Client: How does the starting design sit on its target? The target is a predicted metal-dependent hydrolase from Paulinella, possibly just one domain of it: MLNLDLAFEVDCKEYSEEPWTNLIQGPDLWLHLFSHWLRDLETDLFSDSYIETYTLGLRLVNDTEIRLLNKVWRGMDQSTDVLSFPIHECLLLDLIGKDNNKKNISIELGDIIISIDTAARQATEHKYRLEEELHWLASHGMLHLIGFDHPDQKSLNRMLNYQEKLLSKRYHDNSKN

The starting design is a 72-residue minibinder: MSEEEMEEAIEEFEELLEEALADASDPEKFRIFRRLRKEALDDFRKNASKEQRHRFRFAIWRSFGKAQRRRQ

Structure prediction before any mutation:
């Protein structure tokens, strides 16, 4: 059974009525969703590894906060929708594959930071619910933490196809409630 | 871990971060933050509850945000 230690914070009060953006319902909802995604990723990419626990942070912030982070991280003094901040300098797969004698491995993935302000605007433009936009951004951010990158169109297409696979499975779980 | 130890760990990290970023250029700041954060989280997990680990993780981010806003 996959174990995920998810730290969740919301630094933006304007959307506290939505289940995925408040501190009462959000932690369990995000834990369930990320656990499903990590389980799928583990099956597809880490099938021979023995990872006992994943640790991940998710922060929902406003445009002001993410703009400050984007300036330092990307050199762009502007807001953005999502940033991924890995804890390790190398790819996660490289870390897992370096010690095949280890068991019960605990892995720190890093943090995903989403601007709720930007997500809400993008949801309106795309004609999605805020929940749907947040799920898209979170899955995209998680794939970056795992080590997906898109320096060209071919790698971008691979990442987006994989992301769509993750999101389609989540849809079935949500429809039950 | 006691709440006093928790508060001390946060204060120690804030001081360390402010010192490390004081002379850093903007391109260096995330690299320094990533290294300091990894070291702090690795050290912290040994004796802390789950709730304490989460609080510390977010205190680290707040410290970074403060450092970026102090001069703007």

Consultant: Its second and third helices lie across the target's strands and a neighboring helix. Nonpolar binder side chains meet target L69, V72, W73 and F85, while binder arginines pair with target D5, E9, E65, E108 and D111. All structures and binding outcomes here are computed, and none has been checked by experiment.

Client: The first round is D26L. Binder D26, in the second helix, only grazes target V72. What happens?

Consultant: Predicted binding is about the same. Leucine rests against V72, but binder F30 loses that contact, so the two effects may cancel.

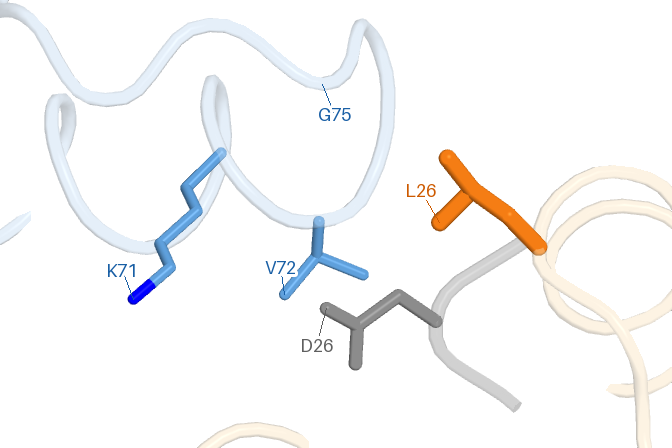
D26L near target K71, V72 and G75, with the old side chain gray, the new one orange and target residues blue. Only one of the repeated predictions is pictured each time, with dashes for its possible hydrogen bonds; the text counts only contacts that most of the models share.

Client: What about F30L, on the same helix? F30 touches target V72, W73 and F85.

Consultant: It ranks level with the parent sequence. Leucine keeps V72 and W73 but misses F85, suggesting that an aromatic ring is dispensable here.

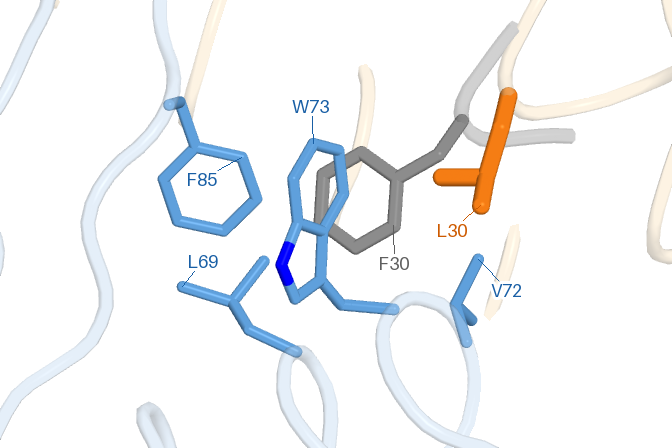
F30L with target L69, V72, W73 and F85.

Client: In the binder's third helix, R53 forms a salt bridge with target D5. How does R53K fare?

Consultant: There is no clear predicted difference. Lysine finds no lasting target contact, so the bridge probably contributes little.

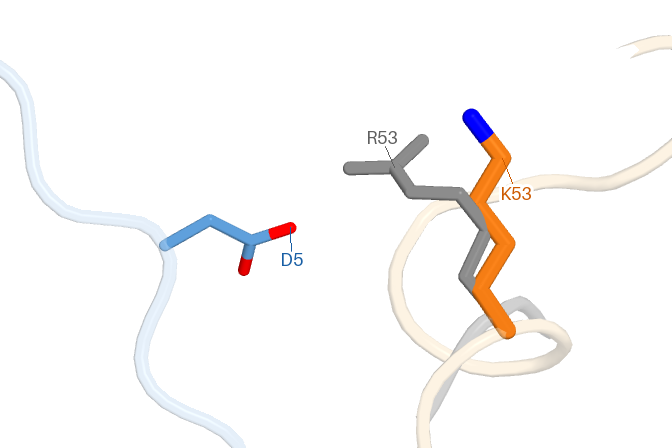
R53K beside target D5.

Client: And D26W, replacing the aspartate that brushes target V72?

Consultant: The ranking hardly moves. Tryptophan spreads over target V72, W73, R74 and G75, while binder F30 again loses V72. Covering more surface does not automatically bring a predicted gain.

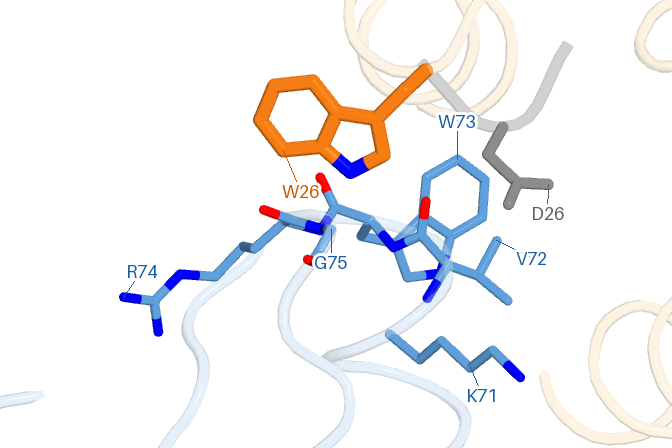
D26W with target K71, V72, W73, R74 and G75.

Client: Next is W61N, in the third helix. W61 lies against target R59, L69, F85, D111 and I113, and hydrogen-bonds to D111.

Consultant: Predicted binding is weaker. Asparagine retains a hydrogen bond to D111 but gives up all the packing. The large ring's fit therefore seems to matter, and the polar link alone cannot replace it.

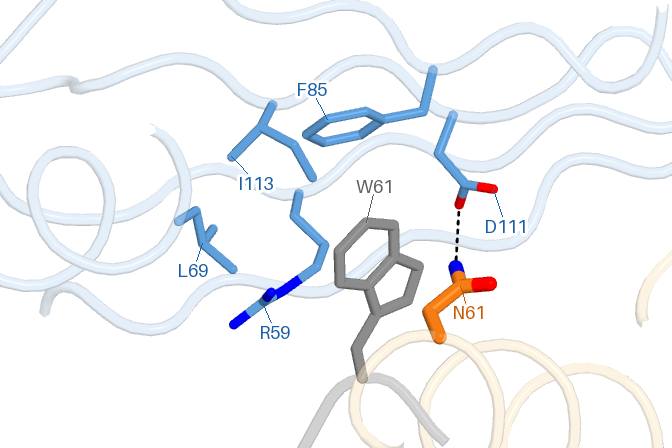
W61N among target R59, L69, F85, D111 and I113.

Client: Its neighbor R62 makes a salt bridge with target E9. What does R62Q do?

Consultant: The prediction is essentially unchanged. Neutral glutamine loses the bridge and only skims target R59. Such charge pairs often add little, since water competes for both partners.

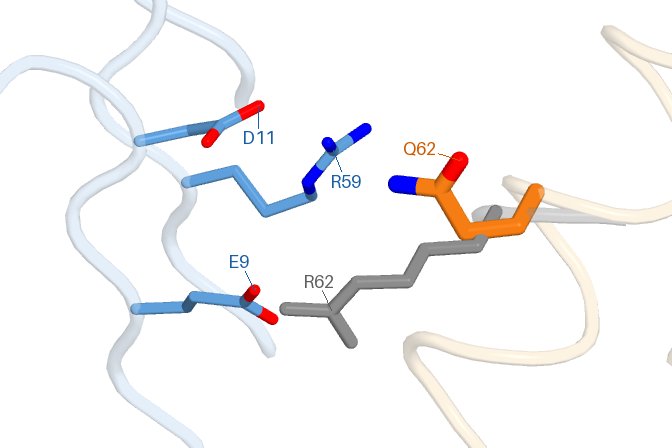
R62Q near target E9, D11 and R59.

Client: What of F30M, replacing the ring that meets target V72, W73 and F85?

Consultant: It is predicted to strengthen binding, and joins the parent sequence. Methionine keeps those contacts, and binder R37 gains a hydrogen bond to the backbone of target F85. Its long, flexible chain may fit this nonpolar patch better than a rigid ring or branched leucine.

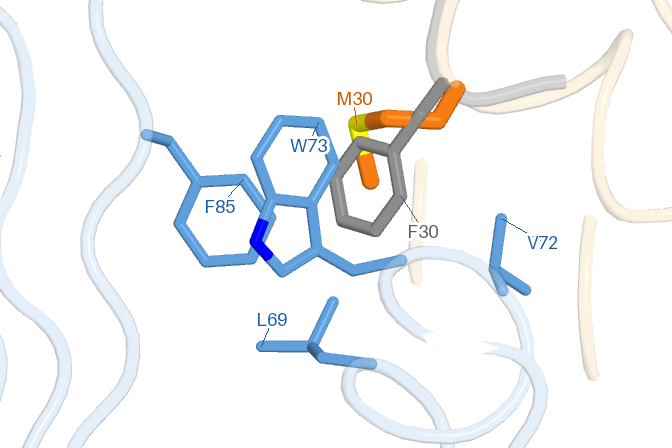
F30M with target L69, V72, W73 and F85.

Client: With M30 in place, how does R62K affect the position that pairs with target E9?

Consultant: It ranks about the same. Lysine preserves the bridge, though it sits near the like charge of target R59. Together with the glutamine result, that suggests a tolerant position.

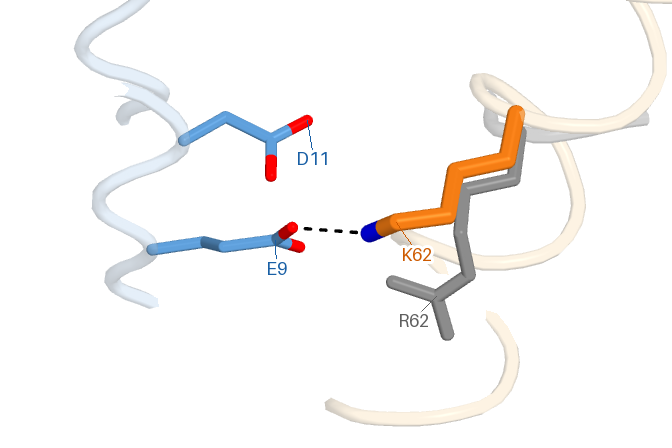
R62K near target E9 and D11.

Client: Does R53K behave differently in this parent sequence, where R53 still pairs with target D5?

Consultant: Predicted binding again holds level. The bridge disappears, and lysine settles on no other partner.

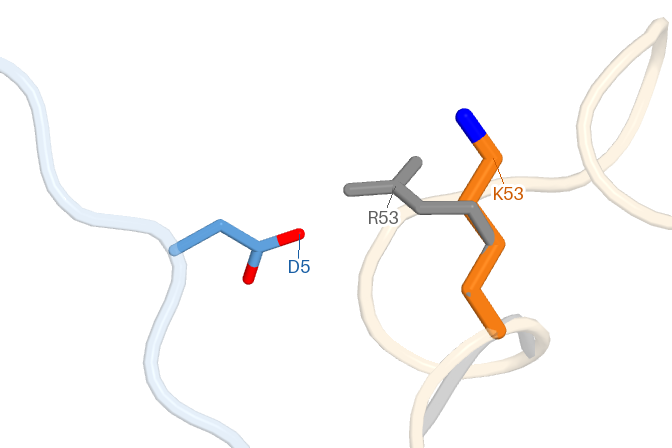
R53K and target D5.

Client: Then comes R34L, in the second helix. Binder R34 now touches target W73.

Consultant: That is a predicted gain, so the parent sequence now carries F30M/R34L. Leucine reaches both W73 and target F85. A nonpolar side chain probably suits these aromatic rings better than a charged one, extending the patch that binder M30 covers.

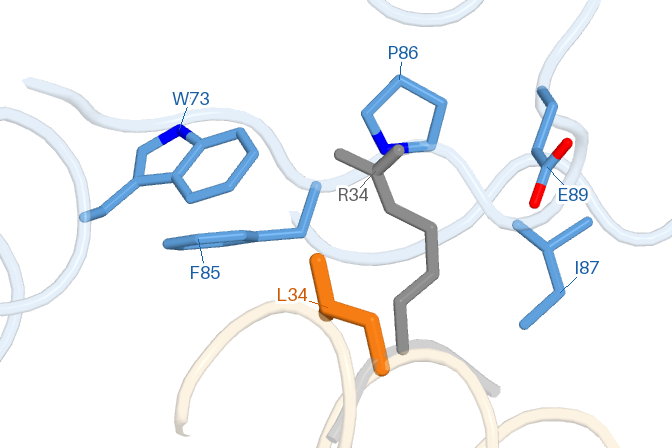
R34L with target W73, F85, P86, I87 and E89.

Client: And K50N? Binder K50, early in the third helix, has only a glancing contact with target D5 at this stage.

Consultant: The change is computed to be neutral. Asparagine is just as loosely engaged with D5, so there seems to be little at stake.

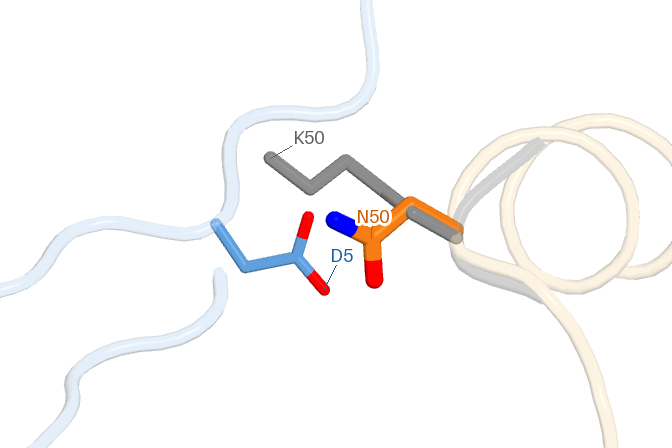
K50N beside target D5.

Client: What does R53K do alongside M30 and L34, with R53 still bridging to target D5?

Consultant: Its rank stays about where it was. Lysine again lacks a stable contact, while binder R37 regains one with target I87.

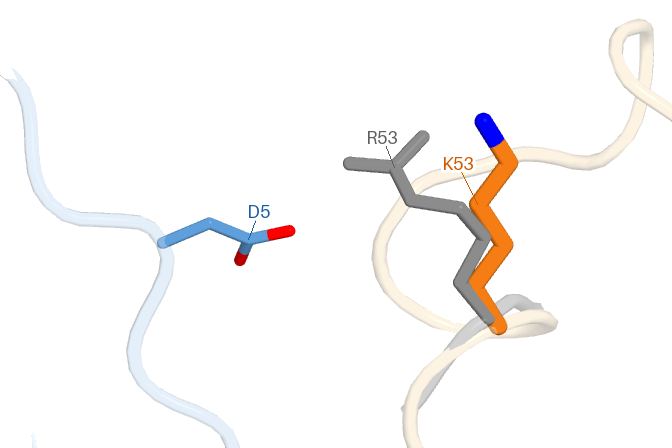
R53K next to target D5.

Client: Next door, binder H54 hydrogen-bonds to target D5 and rests on A7. How does H54K do?

Consultant: It ranks worse. Lysine keeps A7 but trades the D5 bond for one to the backbone of target L6. Histidine's compact ring may fit this strand better, and a positive charge near D5 does not guarantee a salt bridge.

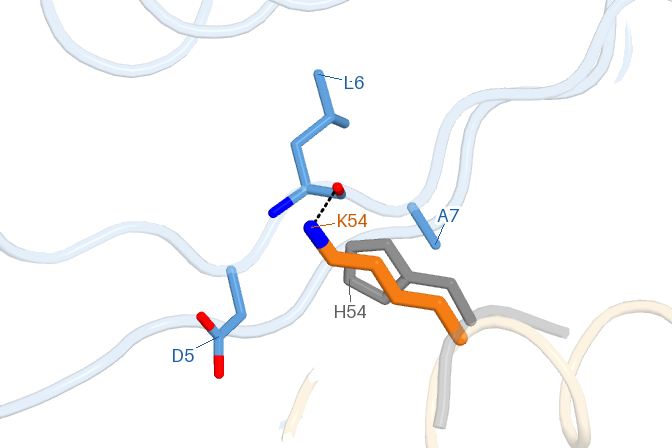
H54K with target D5, L6 and A7.

Client: What about R57Q, one turn along? Binder R57 touches target G57, forms salt bridges with E108 and D111, and hydrogen-bonds to the G110 backbone.

Consultant: This is predicted to weaken binding. Glutamine manages only a hydrogen bond to D111. Binder R37 also loses its bonds to the backbone of target F85 and P86, and binder D42 lies near the like charge of target E108. This acidic site probably needs arginine's reach and charge.

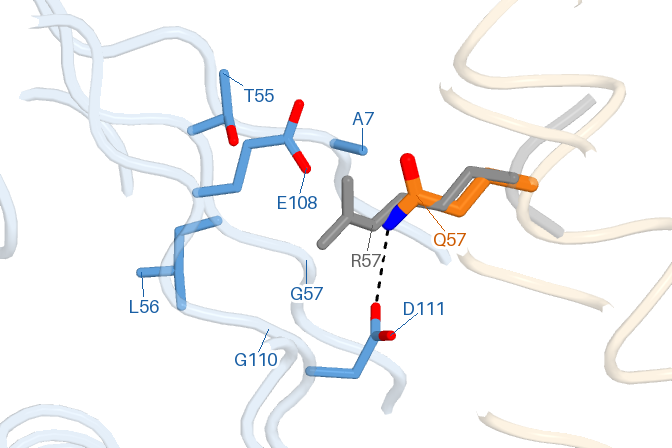
R57Q among target A7, T55, L56, G57, E108, G110 and D111.

Client: And M30D, where methionine covers target V72, W73 and F85?

Consultant: Predicted binding is far weaker. Aspartate touches only W73, and binder L34 loses target F85 too. A short, charged group is probably costly on this water-avoiding surface, where phenylalanine, leucine and methionine are all accommodated.

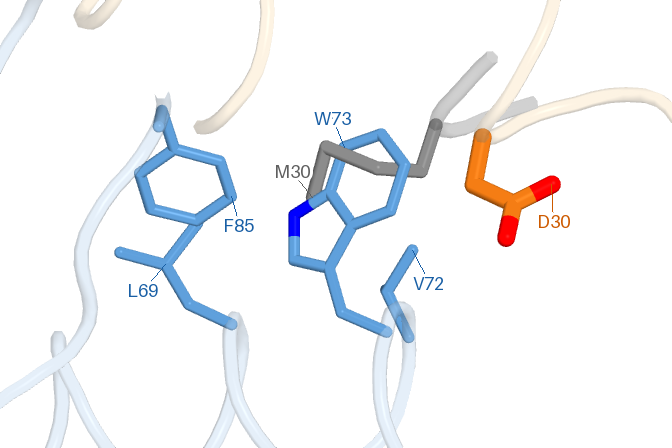
M30D with target L69, V72, W73 and F85.

Client: Binder F64, in the third helix, sits against target L69 and V72. What does F64Y bring?

Consultant: It is computed to be unfavorable. Tyrosine holds on to V72 but loses L69. The added hydroxyl may be awkward in these nonpolar surroundings and shift the ring.

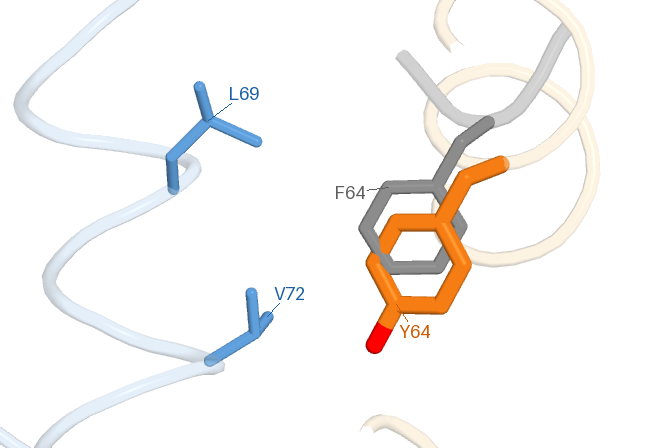
F64Y against target L69 and V72.

Client: How about Q68L? Binder Q68, near the end of that helix, touches target L68 and V72.

Consultant: Predicted binding is stronger, and the change enters the parent sequence. Leucine meets the same residues, which probably prefer its hydrocarbon to a polar amide. Binder D26 also settles against target V72, and binder Q72 against target L68.

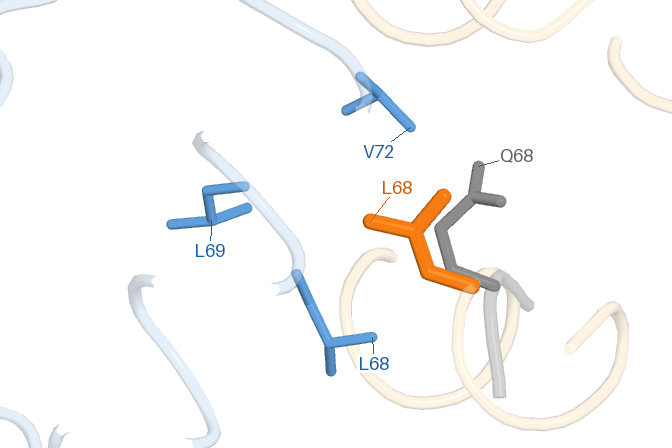
Q68L with target L68, L69 and V72.

Client: And R53K in this parent sequence, where the arginine still pairs with target D5?

Consultant: Once more the prediction shows no real shift. Lysine makes no persistent contact, so the bridge looks dispensable in every background tried.

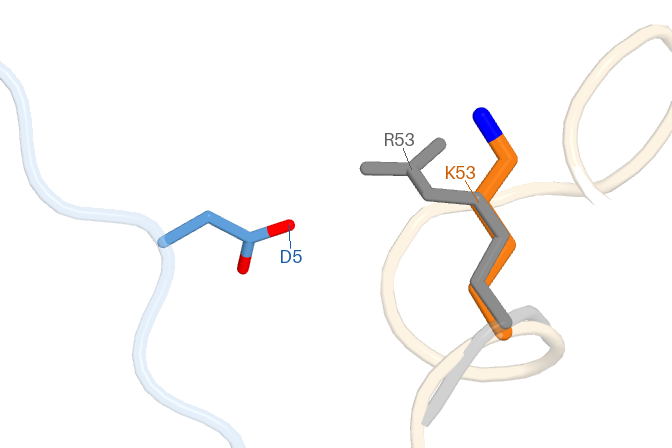
R53K near target D5.

Client: Which design comes out best overall?

Consultant: The one carrying F30M/R34L/Q68L, which ranks far better than the start and has a confidently predicted interface: MSEEEMEEAIEEFEELLEEALADASDPEKMRIFLRLRKEALDDFRKNASKEQRHRFRFAIWRSFGKALRRRQ

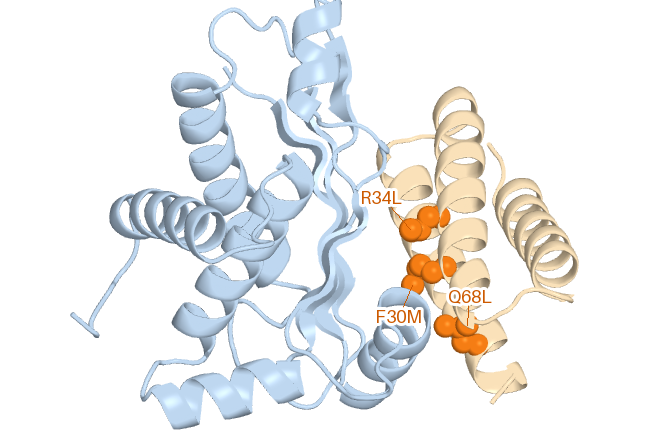
The final complex, with the target pale blue, the binder pale orange and side chains that differ from the start as orange spheres.

Client: So what does this target want from a binder?

Consultant: The predictions favor nonpolar side chains over the patch formed by target L68, L69, V72, W73 and F85. On the binder, that means methionine at 30, leucine at 34 and 68, and phenylalanine at 64. They also favor keeping binder W61 for its broad packing, R57 for target E108 and D111, and H54 for target D5 and A7. Binder F58 and R37 make extensive modelled contacts too, but neither is varied, so their importance is untested.

Binder positions 26, 50, 53 and 62 tolerate the changes tried, with no predicted gain. The predictions argue most strongly against aspartate at 30, and also against a small polar residue at 61, lysine at 54, glutamine at 57 and an added hydroxyl at 64.